Mutations in a nanobody designed against a Puccinia helicase ATP-binding protein

The starting design was a 114-residue nanobody (VHH) set against a helicase ATP-binding domain-containing protein from Puccinia coronata f. sp. avenae. All structures and binding effects here were computed, not measured, and may be mistaken.

Target, possibly a single domain: MGLGKTLTTLALILKTSHQARDFGDSPPPFENTSRCGATLVICPKATLTNWEHEITTHFAKNSIPYSIFYGRGRDRIPKETLKSSMVVLTSYDLIGTSGNPLHTKQNTIESLNMEWYRIVLDEAQ

Starting nanobody: DVQLQESGGGLVQAGGSLRLSCAASGSVSLGYTSGWWRQAPGKEREFVARIQRGEPPRLADSVKGRFTISIDSAENTLALQMNRLKPEDTAVYYCFAINNRIYWGQGTQVTVSS

In silico complex, binder last:
């Protein structure tokens, strides 16, 4: 587990929060798209809770608003909730046109049709 | 409509080599961040390798020293050279590209027989 890199990444996200908000408030480049000021973190399924733990343990309450885009309930997350987040956590299984085999009719990251301020890959093994 | 297309997969004996290629079409740029993920049957997709602008290439520990990743900017293609293949490398390999969006190919099968 890349323990120090999670904290370093979260600190960077906080440091750049003004630029991220400006990006999210800017007009989208295409019709039917939207911009999201959140940092999208793509990680292995097993490490989602580690990111959540790091946010809640090492940062002041509510200083890093976040959403988890994972599981069957992800379709109920309004786009405005994602756009108001500083961090959106998801897994590699939610990326791609084929989607997760267990959730073939549900949204993937691509189907949201969003441009993200930053996309971070958690490359942990 | 597919924005990334993988090719070069196939059946190879252990110890052999394969070169995967990923062609990016239209407005998709490989120049910011691009790379490869793989998924073996019954397992989660896992990171294999990526190139990120301004940083050295990064490879998963399980493939370091055996795999090499490169971009041909003129051809707008991404390559994964896979040497000394092991049966554990058997998987579907997916290329990806990241701009302000993430793009993902349909995958190419690599099967390594012992």
């Amino acid at each position: 587990m890349g323990l120090g890199k999670t904290l370093t990444t979260l600190a960077l996200i906080l440091k750049t929060s003004h630029q991220a908000r400006d990006f999210g408030d800017s007009p989208p480049p295409f019709e039917n798209t939207s911009r999201c000021g959140a940092t999208l973190v793509i990680c292995p399924k097993a490490t989602l809770t580690n990111w959540e733990h790091e946010i809640t343990t090492h940062f002041a309450k509510n200083s890093i608003p976040y959403s988890i885009f994972y599981g069957r309930g992800r379709d109920r997350i309004p786009k405005e909730t994602l756009k108001s987040s500083m961090v959106v956590l998801t897994s590699y299984d939610l990326i791609g046109t084929s989607g997760n085999p267990l959730h073939t009719k549900q949204n993937t990251i691509e189907s949201l049709n969003m441009e993200w301020y930053r996309i971070v890959l958690d490359e942990a093994q | 409509d597919v924005q990334l297309q993988e090719s070069g997969g196939g059946l190879v004996q252990a110890g052999g080599s394969l070169r995967l290629s990923c062609a990016a079409s239209g407005s998709v740029s490989l120049g910011y961040t691009s790379g490869w993920w793989r998924q073996a049957p019954g397992k989660e997709r896992e990171f294999v390798a990526r190139i990120q602008r301004g940083e050295p290439p990064r490879l998963a520990d399980s493939v370091k020293g055996r795999f090499t990743i490169s971009i041909d900017s003129a051809e707008n293609t991404l390559a994964l050279q896979m040497n000394r293949l092991k049966p554990e490398d058997t998987a579907v390999y997916y290329c990806f590209a990241i701009n302000n969006r993430i793009y993902w190919g349909q995958g190419t099968q690599v099967t390594v027989s012992s």

Numbering runs sequentially along each chain, not by an antibody scheme. The nanobody sat with its framework and CDR3 against the target. Binder W37, R45, F96, I98, I102 and W104 covered a largely hydrophobic surface including target Y92, I95, I119 and L121. Binder N100 paired backbones with target W116, and neighboring R101 hydrogen-bonded to target N113. In CDR2, R50 and R58 formed salt bridges with target E123. This design was the first baseline.

1. The variant I98N, R101Q, I102Y was expected to be a far weaker binder. It could not be placed reliably on the target. The isoleucines had covered target I95, I119 and L121, which probably suited polar replacements poorly, though no mutation was tested alone.

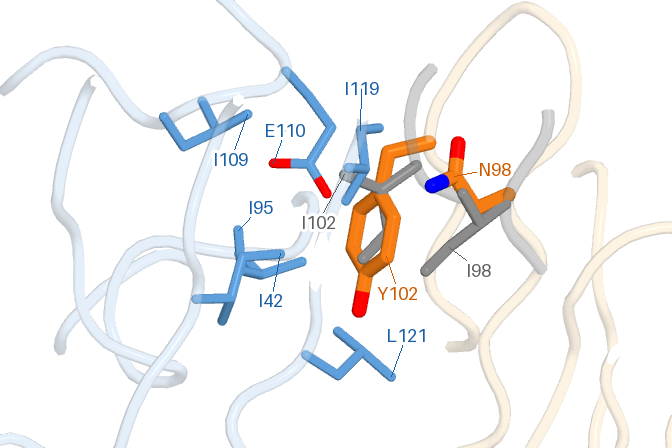
I102Y and I98N overlaid on the baseline pose near target I95, I119 and L121, with old side chains gray, new ones orange and target residues blue. Each close-up shows one of several predicted models, with close polar atoms joined by dashes; the text follows the consensus of the predictions, so the two can differ.

2. Y32S with I102P was computed to be favorable and became the baseline. Binder position 32, in CDR1, had no consistent contact before or after. Whereas I102 had rested on target I95 alone, proline also reached target L40, I42, I109 and I119. Its compact, nonpolar ring plausibly seated CDR3 better in this hydrophobic patch. Among other shifts, binder W104 gained a hydrogen bond to the target Y92 backbone, while R45 lost its bond to target I95.

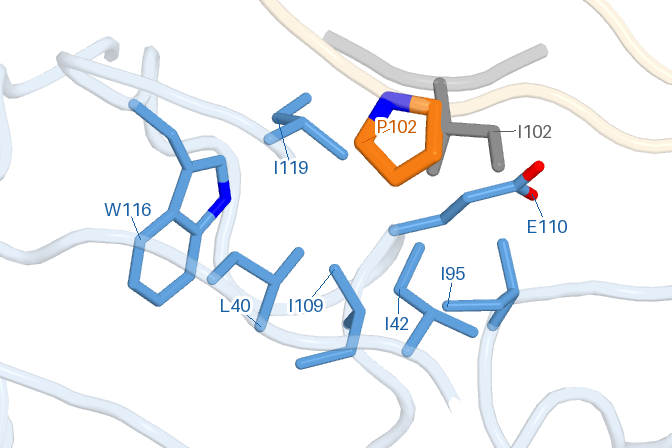
I102P among target L40, I42, I95, I109 and I119.

3. F96Y, N100R and R101T together came out behind in the prediction. Y96 kept target L121 but lost target I95. R100 made the same contacts as asparagine, while T101 gave up the hydrogen bond to target N113. The bond from binder W104 to target Y92 also disappeared. A tyrosine hydroxyl on a nonpolar surface was one possible cost.

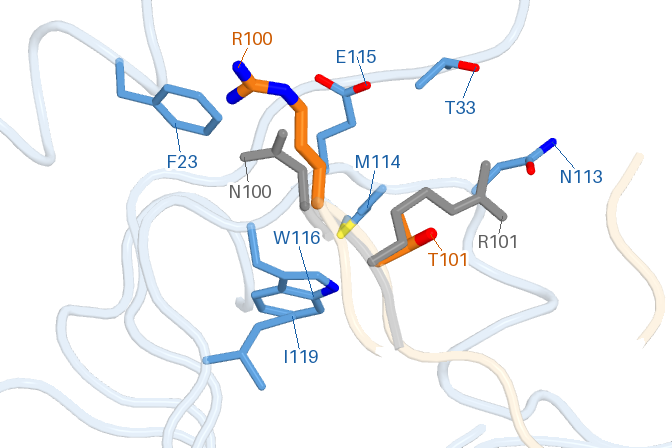
N100R and R101T beside target N113, E115 and W116.

4. Combining R50F, N100S and R101L was predicted to be strongly deleterious. No dependable binding arrangement emerged. Phenylalanine could not replace the salt bridge to target E123, nor leucine the side-chain hydrogen bond to target N113, but their shares of the loss were unresolved.

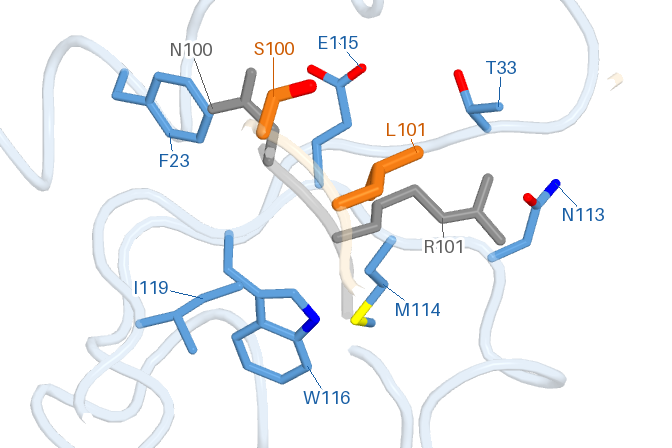
R101L and N100S superimposed on the baseline pose near target N113, E115 and W116.

5. The F96Y, R101K variant was far inferior by the score. Lysine preserved the hydrogen bond to target N113, and Y96 again touched only target L121. Binder E44 and W104 lost their bonds to the target backbone, and P102 lost target L40. Since variant 3 shared F96Y, the added hydroxyl may have disturbed the wider fit.

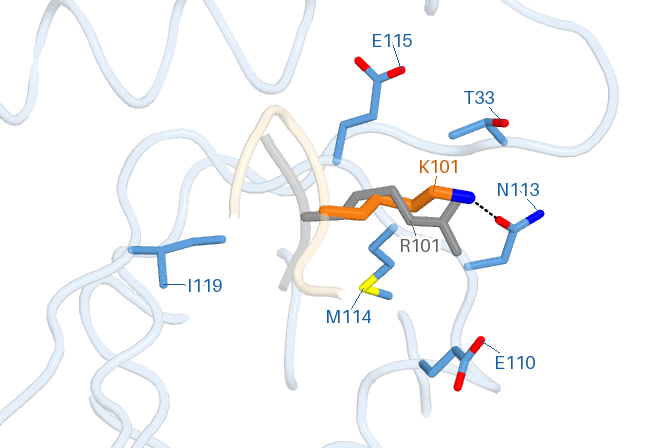
R101K next to target N113, M114 and E115.

6. R50K with I98V was predicted to be neutral, and the baseline stood. Lysine kept the salt bridge to target E123, and valine still covered target I119 and L121, although a backbone hydrogen bond between binder W104 and target E110 was lost. Conserving charge and hydrophobic character was apparently enough.

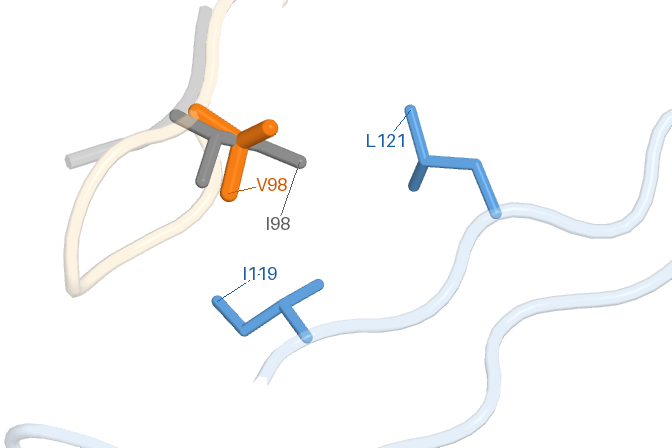
I98V facing target I119 and L121.

7. N100G with R101S came out ahead in the prediction, and both were carried forward. Glycine retained the backbone pairing with target W116, while serine only grazed the surface. Packing against target N113 and E115 fell away, as did that of binder F96 on target I95, but binder Y103 now reached target E110. Small residues may have let the loop settle more comfortably.

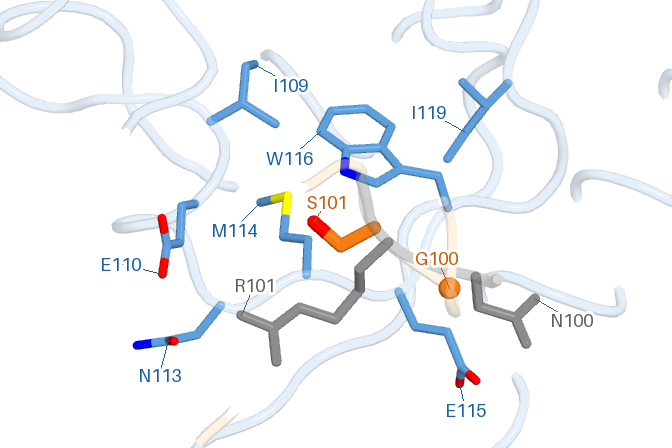
R101S and N100G near target E110, N113, E115 and W116.

8. G100R plus Y103N was computed to be highly unfavorable. Arginine kept the backbone pairing and added contact with target E115. Y103 had lain against target S98 and E110, which the shorter asparagine scarcely reached. Losing either the aromatic ring or glycine's flexibility could have been responsible.

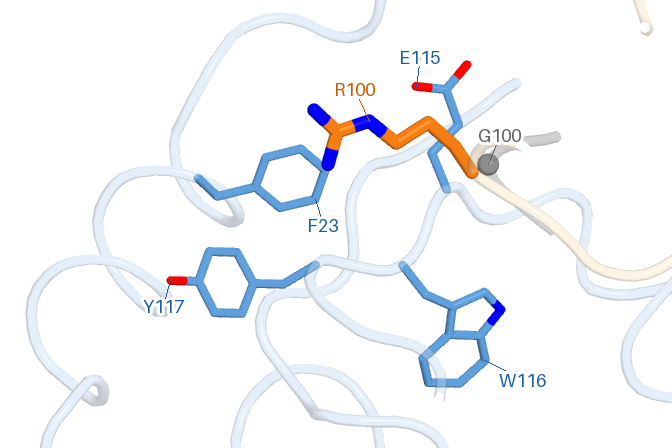
G100R with target F23, E115, W116 and Y117.

9. With R50N, G100N and P102L, the nanobody was expected to be a much weaker binder. Its placement was uncertain, so new contacts could not be read. The mutations removed a charge facing target E123 and replaced both the glycine and the proline that likely shaped CDR3.

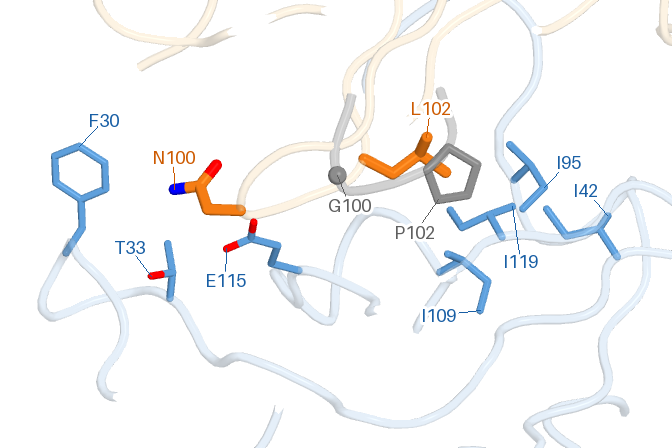
P102L and G100N near target I42, I95, I109 and E115.

10. P56S with G100N fell far behind in the prediction. Binder position 56, in CDR2, made no lasting contact either way. N100 kept the pairing with target W116 and added a hydrogen bond to target E115, but Y103 left target E110. This fitted a preference for glycine at 100, though an indirect effect of P56S remained possible.

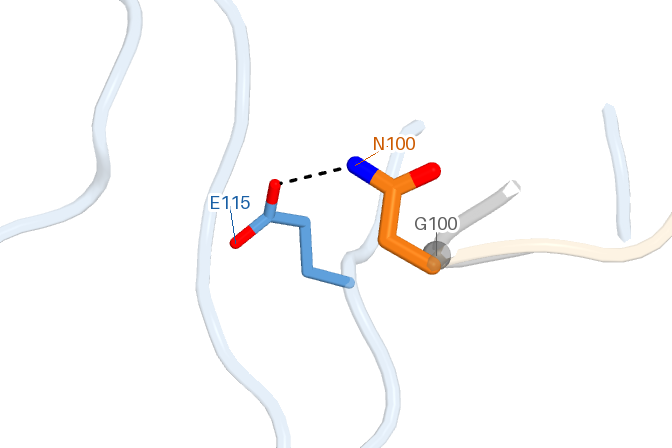
G100N beside target E115.

11. I98A, G100R and P102I were jointly predicted to be very deleterious. Alanine no longer reached target I119 or L121. I102 touched target I42, I95 and I119 but missed L40 and I109. New hydrogen bonds from binder R100 and S101 to the target backbone apparently could not offset the thinner hydrophobic packing and the lost bond from W104 to target Y92.

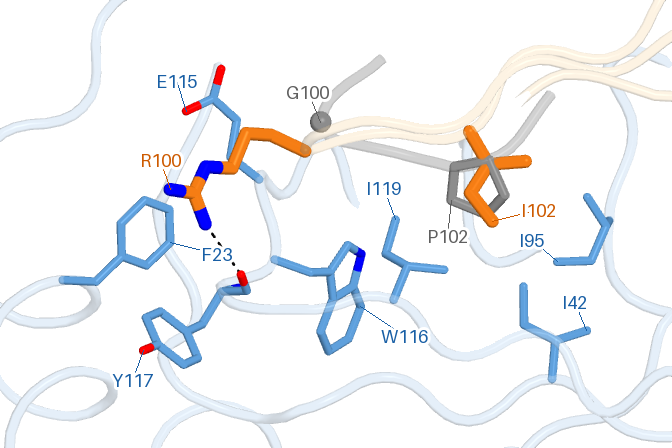
P102I and G100R among target F23, I42, I95, Y117 and I119.

12. By the score, G100N with P102N was greatly inferior. The variant found no well-defined position on the target. Proline had occupied the patch formed by target L40, I42, I95 and I109, where a polar amide would probably lack hydrogen-bond partners.

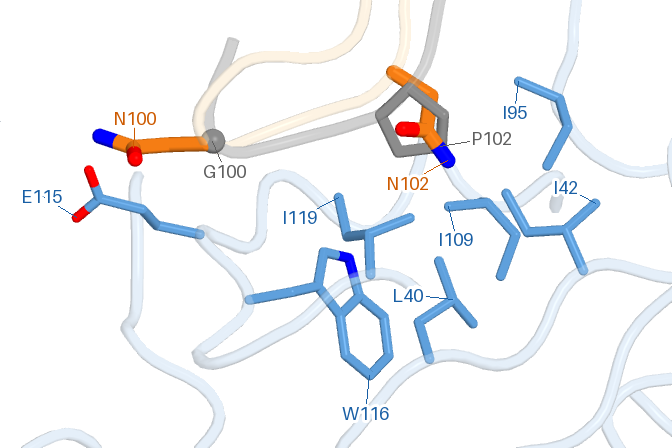
P102N and G100N laid over the baseline pose near target L40, I42, I95 and W116.

13. The R58N, I98Y, G100D variant was computed to be strongly unfavorable. Its modelled placement was unreliable. Possible costs included the removal of a salt bridge to target E123, a bulky ring crowding target I119 and L121, and a negative charge near target E115.

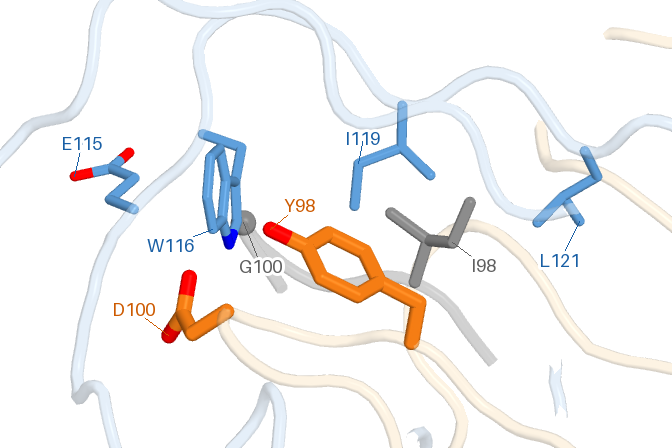
I98Y and G100D with target E115, W116, I119 and L121.

14. R58L, F96Y and I98T gave what was expected to be a far weaker binder. Again, no trustworthy complex was obtained. Leucine could not pair with the charge of target E123, and both CDR3 mutations put hydroxyls at positions that had faced nonpolar target L121, a likely mismatch.

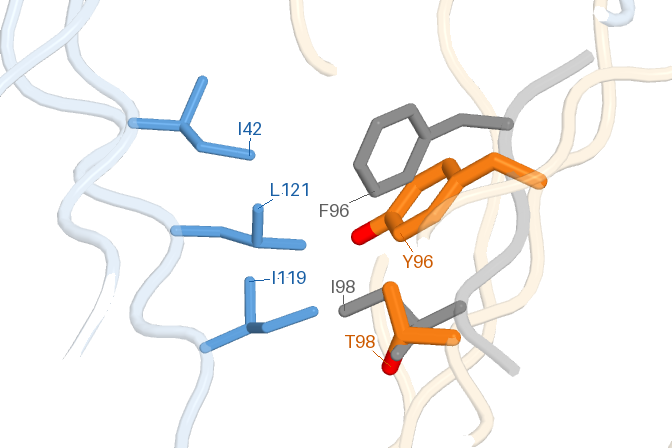
I98T and F96Y near target I42, I119 and L121.

15. R50K, R58K and F96L were together predicted to be beneficial and entered the baseline. Both lysines kept salt bridges to target E123, although K58 lay near the like charge of target K5. L96 still rested on target L121, while binder I98 lost that contact. The contacts did not explain the gain. R50K had been part of a neutral pair in variant 6, but no single mutation could be credited here.

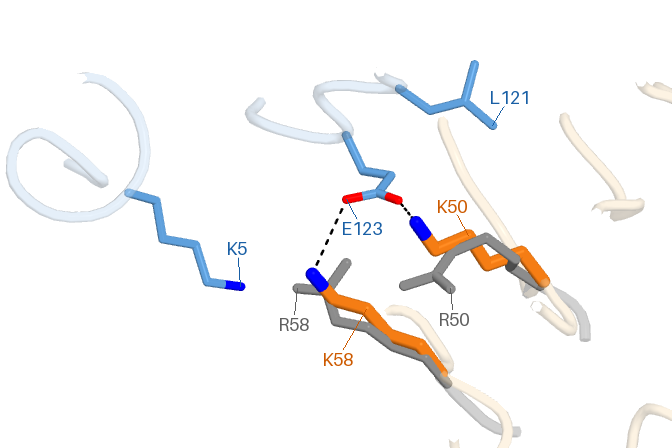
R50K and R58K around target K5, L121 and E123.

16. T33H, K58A and Y103P came out far behind in the prediction. No clear binding mode remained. T33, in CDR1, had only brushed target L121. Alanine removed a charged partner of target E123, and proline replaced the ring that had met target E110, perhaps also distorting CDR3.

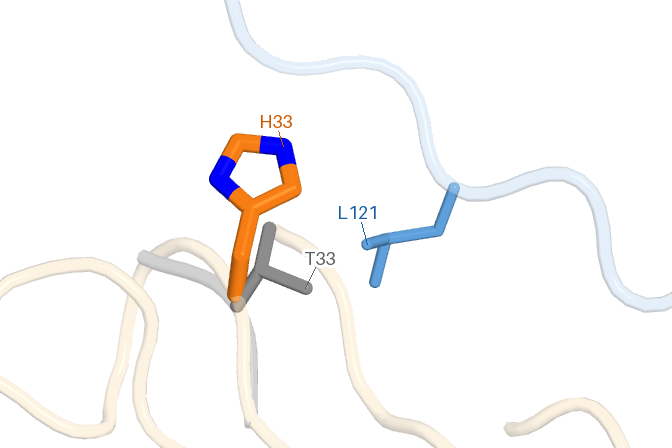
T33H overlaid on the baseline pose beside target L121.

17. The pair T33Y and K50N was computed to be very unfavorable. Y33 lay against target L121 and hydrogen-bonded to target E123. Binder I98 regained target L121 as L96 lost it. N50 offered target E123 a hydrogen bond in place of the salt bridge, suggesting that neutral partners did not substitute for charge, although crowding by tyrosine was also possible.

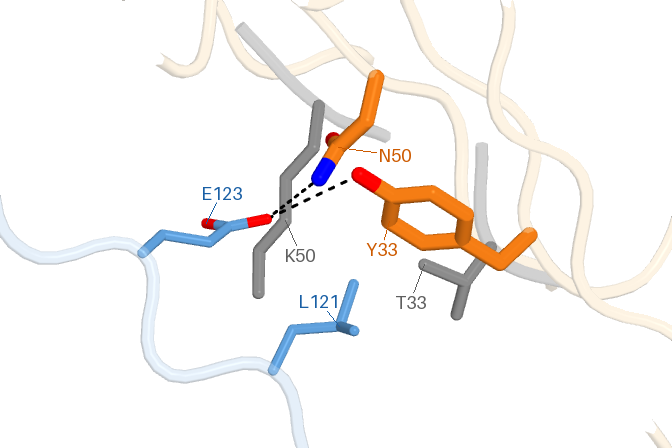
T33Y and K50N facing target L121 and E123.

18. T33I with P102R was far inferior by the score. The variant could not be positioned with confidence. A long, charged arginine aimed at the hydrophobic patch around target I95 and I109 was the likelier cause, since binder T33 had hardly met the target.

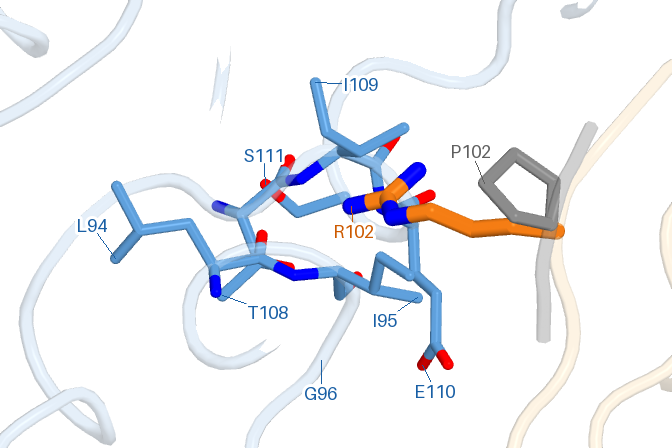
P102R superimposed on the baseline pose near target I95, I109 and E110.

The best design was variant 15, carrying Y32S, R50K, R58K, F96L, N100G, R101S and I102P. It was expected to be a far stronger binder than the start, and its interface was predicted with confidence.

Final nanobody: DVQLQESGGGLVQAGGSLRLSCAASGSVSLGSTSGWWRQAPGKEREFVAKIQRGEPPKLADSVKGRFTISIDSAENTLALQMNRLKPEDTAVYYCLAINGSPYWGQGTQVTVSS

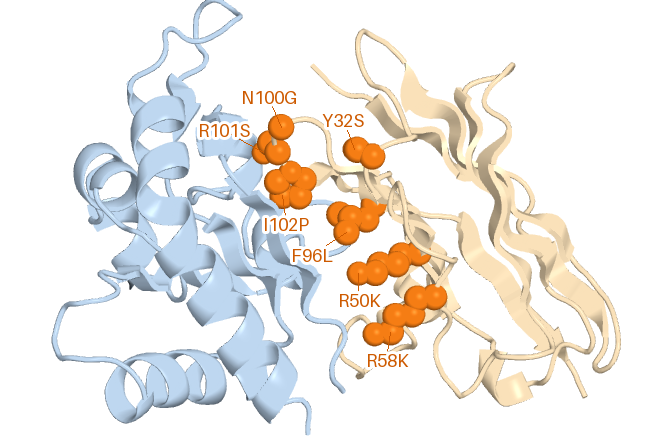
The final complex, with the target pale blue, the binder pale orange and side chains that differ from the start as orange spheres.

Against this target, the predictions favored compact, nonpolar side chains on the hydrophobic surface: binder P102 against target L40, I42, I95 and I109, isoleucine or valine at 98 against target I119, and leucine or phenylalanine at 96 against target L121. Framework W37 and W104, never mutated, extended this cover to target Y92. The predictions also favored a small G100–S101 segment whose backbone paired with target W116, aromatic Y103 against target E110, and positive charges at binder 50 and 58 beside target E123.

They disfavored tyrosine at binder 96, polar residues or alanine at 98, loss of either CDR2 charge, and every tested replacement of G100, P102 or Y103, even where new hydrogen bonds appeared. Because every variant combined mutations, these single-position preferences remained inferences.